# Mutating a nanobody against ribosomal protein bS20

The target was small ribosomal subunit protein bS20, from Myxococcia.

Target sequence: MATHKQALKRHRQSVGRAERNNYYKATMRTYIKAARLDLANGDKDAAGESVARVSRYLDRVASRGVIPKLRASRVKSRLNKALAAL

Starting nanobody, numbered sequentially: QVQLVESGGGSVQAGGSLRLSCAASGQTYFIEAMGWFRQAPGKEREGVAALYTGDGSTYYADSVKGRFTVSLDNAKNTVYLQMNSLKPEDTALYYCAADDIGFDDVLDPSNYDYWGQGTQVTVSA

Predicted starting complex, target first:
């Protein structure tokens, strides 16, 4: 049985969570774009570092529930496969 | 870079059907989610139907469930939207979208990085 106070608490929590998730999403997009650029340029050393940065950040956002862990694993796997092909 | 090109829009009477197509090109290997969004004049863009490319799971806005079907042809890198039992309220510019991450809430347009130019769907009473 949800009360009015419980409904307001859930709303405030959902707003704060949405704003934090948007921050994590924006950072993730920036990191992935940089990794894809390094991979496209064929720069092994730069791509190695940028893919590692994405991998660490994916683990972090998955632990916070921003994306499912299986999704994070798939993205990491695809980036690492592309890195290995350089 | 991923490029998305929609086609299949047009005019139809209420009760009719249309099938939209969205061809993806470029770095499509990394796409984790694809979806259809729509925007009527004076309204916010809203999610219509989407899927995750990894497991093929599909999601629909309540307003289109049972009428619209989203599907993916991996061989052609093309996502489709089969729209049946069309209503005047479905009149909108329909956009294809794609994303590399596949965030939760797959019908939220803010979760998509790549967008097509849109294809107009007009449903007459």
């Amino acid at each position: 049985m949800a009360t009015h106070k419980q409904a307001l608490k859930r709303h405030r929590q959902s707003v704060g969570r949405a704003e934090r998730n948007n921050y994590y999403k924006a950072t993730m997009r920036t990191y992935i774009k940089a990794a894809r650029l390094d991979l496209a340029n064929g720069d092994k050393d730069a791509a190695g570092e940028s893919v590692a940065r994405v991998s660490r950040y994916l683990d972090r956002v998955a632990s916070r529930g921003v994306i499912p862990k299986l999704r994070a694993s798939r993205v990491k796997s695809r980036l690492n496969k592309a890195l290995a092909a350089l | 870079q991923v490029q998305l090109v929609e086609s299949g829009g047009g005019s139809v009477q209420a009760g009719g059907s249309l099938r939209l197509s969205c061809a993806a090109s470029g770095q499509t290997y990394f796409i984790e989610a694809m979806g259809w969004f729509r925007q009527a004049p004076g309204k916010e863009r809203e999610g219509v139907a989407a899927l995750y490319t990894g497991d093929g799971s599909t999601y629909y806005a309540d307003s289109v469930k049972g009428r619209f079907t989203v599907s993916l042809d991996n061989a052609k890198n093309t996502v489709y939207l089969q729209m049946n039992s069309l209503k005047p309220e479905d009149t909108a510019l329909y956009y294809c979208a794609a994303d590399d991450i596949g965030f939760d809430d797959v019908l939220d347009p803010s979760n998509y990085d790549y967008w097509g130019q849109g294809t107009q769907v007009t449903v007459s009473a």

All the structures and binding effects described here were computed, and none were measured.

## The CDR1 and CDR3 contacts

The first mutant, Tyr29Glu + Gly102Glu + Asp113Glu, ranked worse than the starting nanobody. In the binder, Tyr29 had lain against target Arg78 with a backbone hydrogen bond, Gly102 had grazed target Arg71, and Asp113 had formed a salt bridge with target Lys33. Glutamate might seem suited to such basic partners, but the mutant could not be placed reliably, so its contacts were unknown.

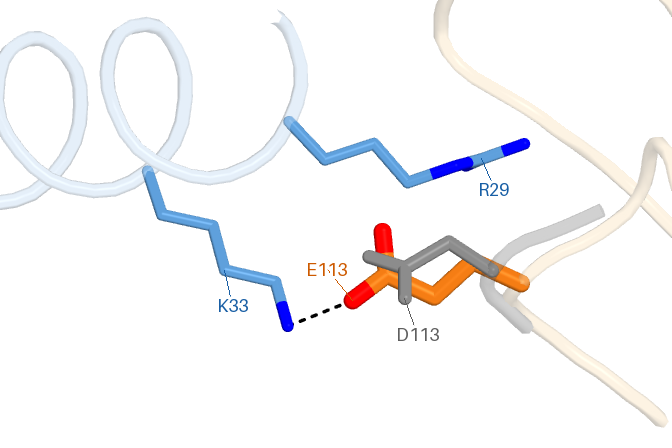
Asp113Glu is shown with target Arg29 and Lys33, with the old side chain in gray, the new one in orange and target residues in blue. Throughout, dashed lines are the polar contacts of just the one model drawn; the text counts only contacts that most of the models share.

Tyr29Thr + Glu32Asp + Ile101Leu was less likely to bind than the start, by the model. Besides replacing the ring beside target Arg78, it shortened the acid that paired with target Arg74 and Arg78 and reshaped the side chain resting on target Met28 and Ile32. Reach and shape may both have mattered, but no dependable complex emerged.

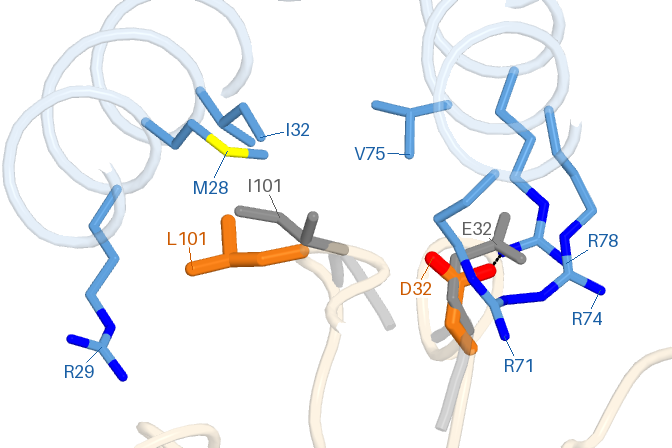
Glu32Asp and Ile101Leu are shown with target Met28, Ile32, Arg71, Arg74 and Arg78.

Asp113Glu alone ranked about the same as the start and was not kept. The longer acid retained the salt bridge to target Lys33 and also reached target Arg29 and Arg36. Meanwhile, binder Gln27 lost its backbone hydrogen bond to that same Arg36, perhaps offsetting the gain.

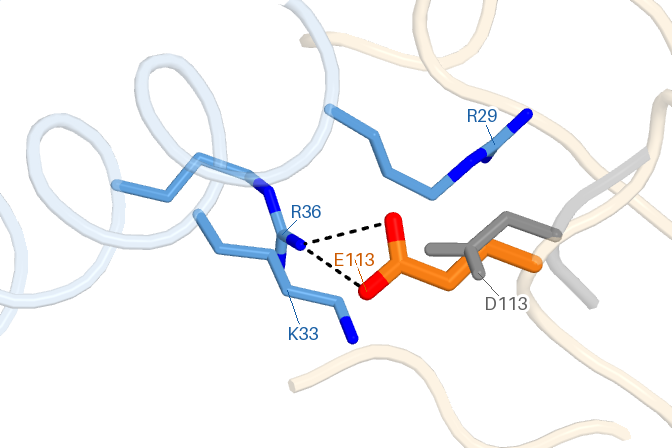
Asp113Glu is shown with target Arg29, Lys33 and Arg36.

With Ala33Ile + Phe103Tyr, the modelled interface improved, giving a new best design so far. Binder position 33 had no steady target contact either way, and the tyrosine sat against target Lys25 and Ile67 as phenylalanine had.

Elsewhere, binder Tyr52 gained a hydrogen bond to target Arg71, and binder Asp113 a salt bridge to target Arg29, while CDR1 lost some contacts. A small resettling of the loops may have helped, but neither mutation could be credited alone.

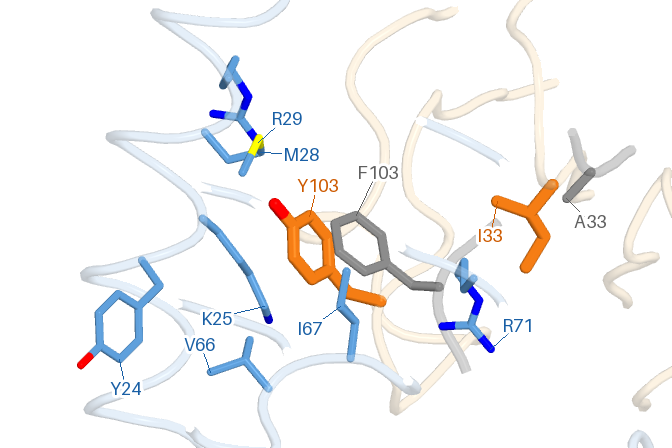
Ala33Ile and Phe103Tyr are shown with target residues including Lys25, Met28, Ile67 and Arg71.

## Around target Arg71, Arg36 and Arg78

Gly102Glu, made on this new background, ranked far worse. The glycine had formed a backbone hydrogen bond with target Arg71, and the mutant had no trustworthy placement. Binder Glu32 and Tyr52 already engaged that arginine, so another acid may have met crowding or repulsion.

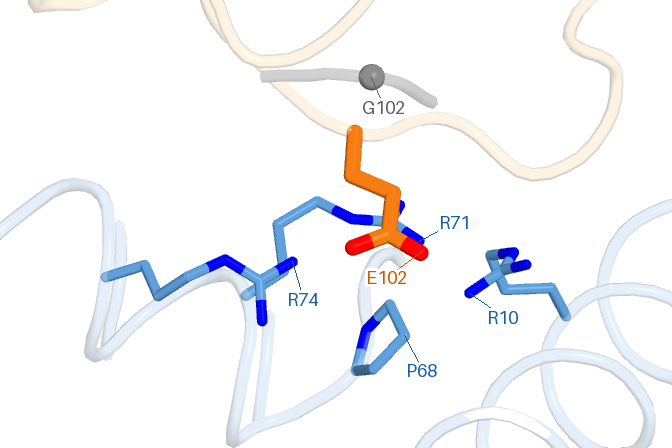
Gly102Glu, laid onto the earlier design's pose, is shown with target Arg10, Pro68, Arg71 and Arg74.

The modelled interface deteriorated with Gln27Glu + Asn111Asp. Binder Gln27 had hydrogen-bonded to the backbone of target Arg36, and binder Asn111 to target Lys25. Amides can donate hydrogen bonds whereas carboxylates cannot, a possible explanation that the uncertain structure could not confirm.

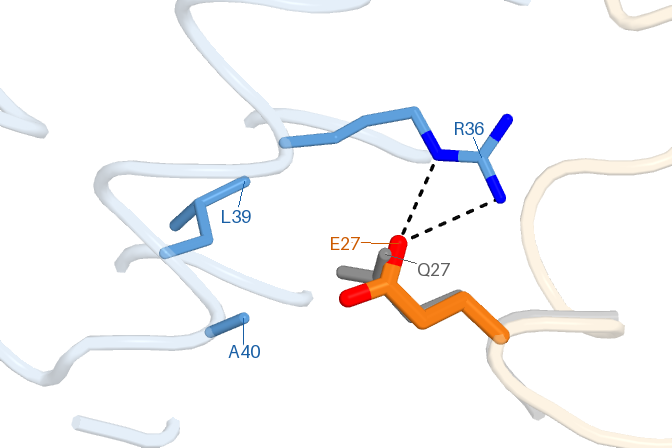
Gln27Glu is shown with target Arg36, Leu39 and Ala40.

Glu32Asn made the nanobody less likely to bind, by the model. The glutamate had formed salt bridges with target Arg71, Arg74 and Arg78. No clear binding mode was found for the mutant, and removing that charge with nothing to replace it was probably costly.

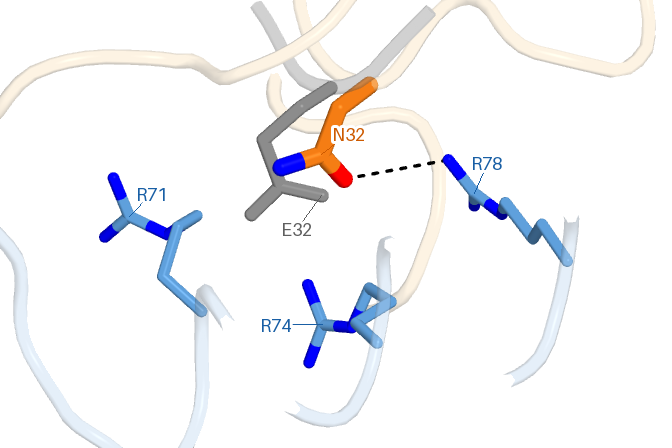
Glu32Asn is shown with target Arg71, Arg74 and Arg78.

Phe30Tyr ranked worse than the best design so far. The phenylalanine had nestled among target Leu39, Leu79 and Ala82, flanked by target Arg36 and Arg78. An added hydroxyl needs room and a polar partner, which this largely hydrophobic patch may not have offered, although the new ring's position was unresolved.

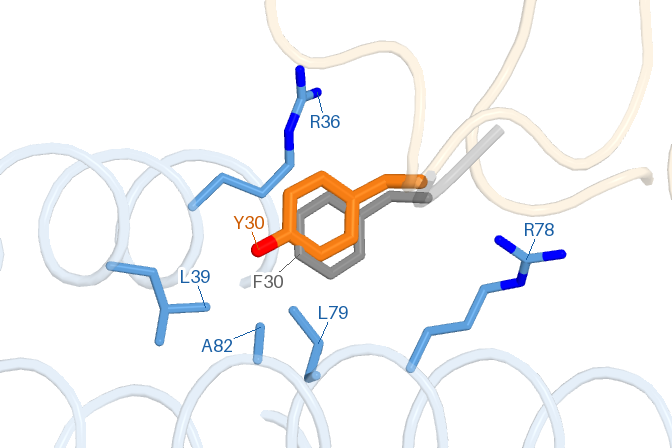
Phe30Tyr is shown with target Arg36, Leu39, Arg78, Leu79 and Ala82.

## Along the target helix from Lys25 to Arg36

With Tyr29Lys + Ser57Gly + Asp113Ser, the modelled interface deteriorated sharply, leaving no reliable complex. In the best design so far, Tyr29 only brushed target Arg78 and Ser57 had no steady partner, whereas Asp113 paired with target Arg29. Removing an acid while adding a lysine plausibly worked against so positive a surface.

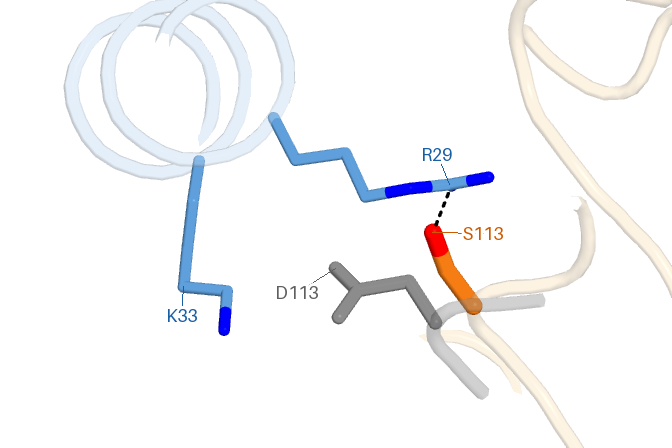
Asp113Ser is shown with target Arg29 and Lys33.

Tyr59Ser + Asp100Pro was far less likely to bind, by the model. Binder Tyr59 had made no lasting contact, but binder Asp100 had touched target Ile32 and formed a salt bridge with target Arg36. Proline removes that charge and constrains the backbone. Either effect could have hurt, as could the serine, and no credible pose was available to tell them apart.

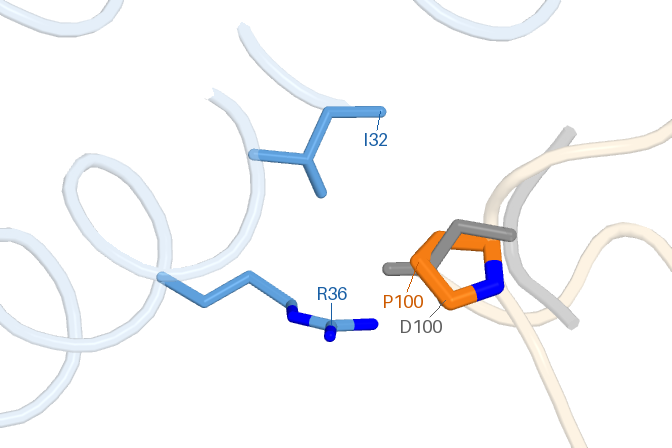
Asp100Pro is shown with target Ile32 and Arg36.

Tyr29Leu + Asp100Glu + Tyr114Arg ranked worse, and its placement was uncertain. Binder Asp100 and Tyr114 had both held target Arg36, the tyrosine through packing and a hydrogen bond. Lengthening the acid and setting arginine against arginine may have disturbed that arrangement.

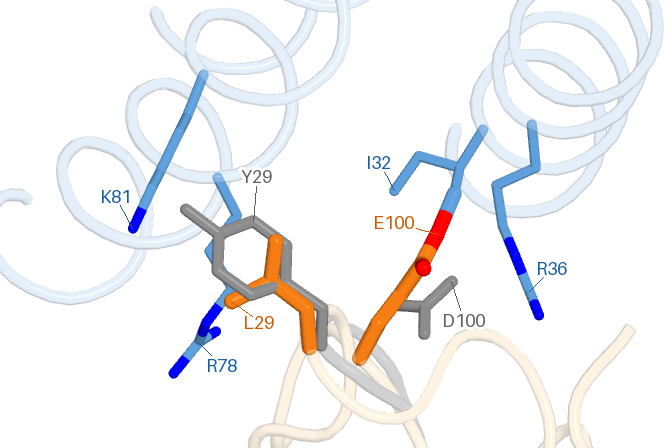
Asp100Glu and Tyr29Leu are shown with target Ile32, Arg36, Arg78 and Lys81.

Tyr29Asn + Asn111Pro ranked far worse. The tyrosine had made only a glancing contact with target Arg78, while binder Asn111 had hydrogen-bonded to target Lys25. Proline could have removed that bond and bent CDR3, but no well-defined complex showed which mutation was responsible.

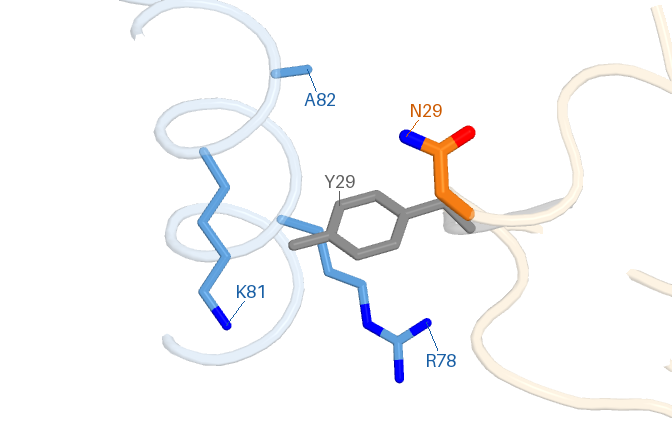
Tyr29Asn is shown with target Arg78, Lys81 and Ala82.

## The loops facing target Arg71 and Arg78

Tyr59Gln + Gly102Ser was less likely to bind, by the model. Binder position 59 still had no steady contact. The serine kept the backbone hydrogen bond to target Arg71 and added another, but binder Tyr52 lost its hydrogen bond to that arginine and binder Glu32 stopped packing against it. Binder Ile101 also drew away from target Ile67. These losses may have outweighed the gains, which included a salt bridge from binder Asp99 to target Arg29.

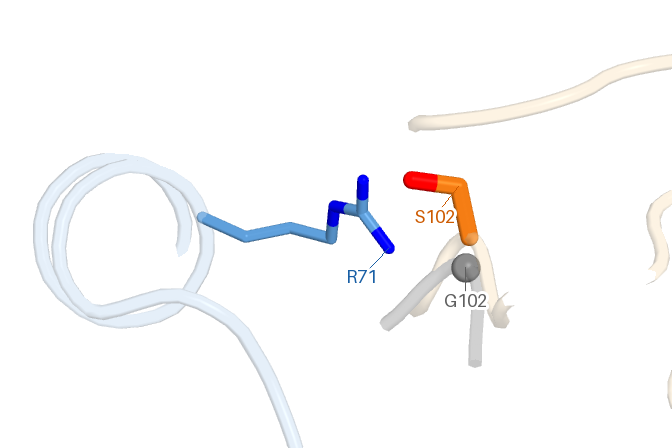
Gly102Ser is shown with target Arg71.

Tyr29Glu alone improved the modelled interface and became part of the best design so far. Both side chains merely skimmed target Arg78, so direct contacts did not explain the gain; longer-range attraction to the basic target might have. The same mutation had been in the first mutant, a reminder that a combination can hide a useful change.

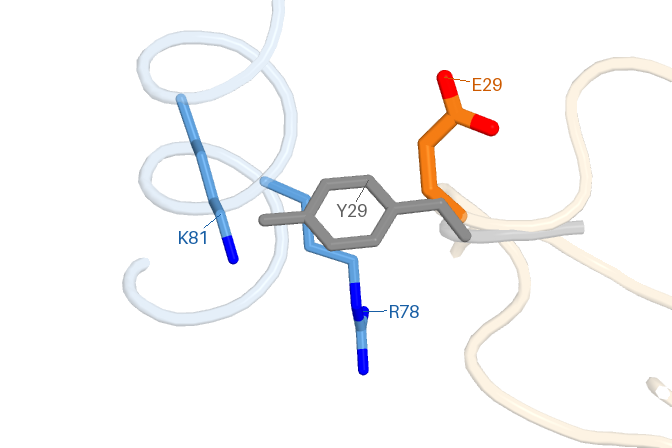
Tyr29Glu is shown with target Arg78 and Lys81.

Against that design, Gly102Gln + Asp104Phe + Asn111Tyr ranked far worse. Binder Gly102 and Asp104 had held target Arg71 by a backbone hydrogen bond and a salt bridge, and binder Asn111 had bonded to target Lys25. The mutant found no convincing fit, perhaps because it added bulk at all three sites and gave up a charge.

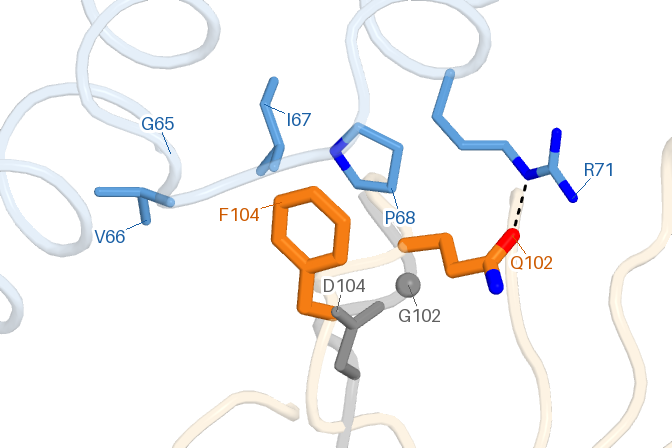
Asp104Phe and Gly102Gln are shown with target Gly65, Val66, Ile67, Pro68 and Arg71.

Gly102Glu, now on the background carrying Glu29, was far less likely to bind, by the model. The glycine's backbone had bonded to target Arg71, and the glutamate's contacts could not be established. Binder Glu32 and Tyr52 were still present, consistent with competition for that arginine.

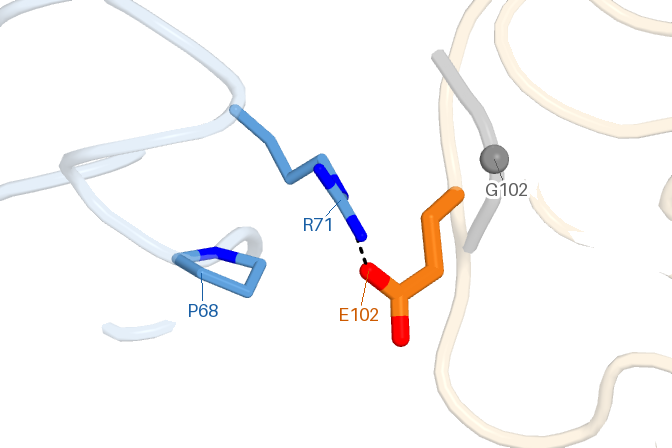
Gly102Glu is shown with target Pro68 and Arg71.

Glu32Asn + Tyr52Ser + Gly102Glu ranked better and was kept. Binder Glu102 preserved the backbone hydrogen bond to target Arg71 and added packing and a salt bridge. Binder positions 32 and 52 both let go of that arginine: Ser52 had no steady partner, while Asn32 lay against target Arg78 and hydrogen-bonded to it. Binder Ile31 and Thr53 also gained hydrogen bonds to target Arg78, though binder Ile101 lost touch with target Val75.

So why did two mutations that had each ranked worse alone fare better here? Plausibly, the changes at 32 and 52 cleared access to target Arg71, and Glu102 replaced the departed charge. The serine's own contribution was never isolated.

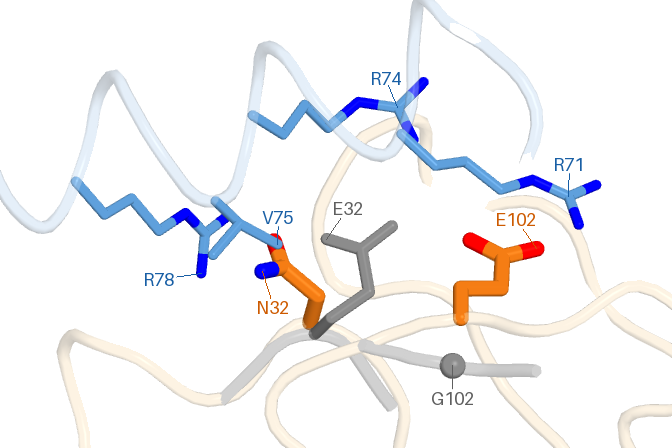
Glu32Asn and Gly102Glu are shown with target Arg71, Arg74, Val75 and Arg78.

## The whole interface

The best design overall carried Tyr29Glu + Glu32Asn + Ala33Ile + Tyr52Ser + Gly102Glu + Phe103Tyr. It ranked far better than the start, and its interface was predicted with moderate confidence.

Final nanobody: QVQLVESGGGSVQAGGSLRLSCAASGQTEFINIMGWFRQAPGKEREGVAALSTGDGSTYYADSVKGRFTVSLDNAKNTVYLQMNSLKPEDTALYYCAADDIEYDDVLDPSNYDYWGQGTQVTVSA

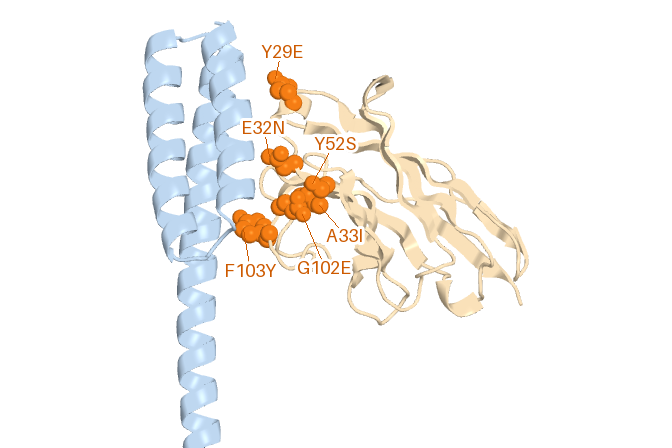
The whole complex is shown with the target in pale blue, the binder in pale orange and side chains that differ from the start as orange spheres.

What, then, did this target want? The predictions favored hydrophobic anchors surrounded by acidic and polar partners for its basic side chains. The binder's anchors were Phe30, against target Leu39, Leu79 and Ala82, and Ile101 with an aromatic ring at 103, together covering target Met28, Ile32 and Ile67.

Around them, binder Gln27, Asp100 and Tyr114 held target Arg36, an acid at binder position 113 met target Arg29 and Lys33, and binder Asn111 met target Lys25. Binder Glu102 and Asp104 paired with target Arg71, binder Asp55 with target Arg74, and binder Asn32 and Thr53 hydrogen-bonded to target Arg78. Glutamate was also preferred to tyrosine at binder position 29, despite little contact.

The predictions argued against tyrosine at binder position 30, and against combinations that put proline into CDR3 or stripped away its contacting acids. Above all, they favored placing charge with its neighbors in mind: glycine at binder position 102 while Glu32 and Tyr52 remained, and glutamate there only alongside Asn32 and Ser52.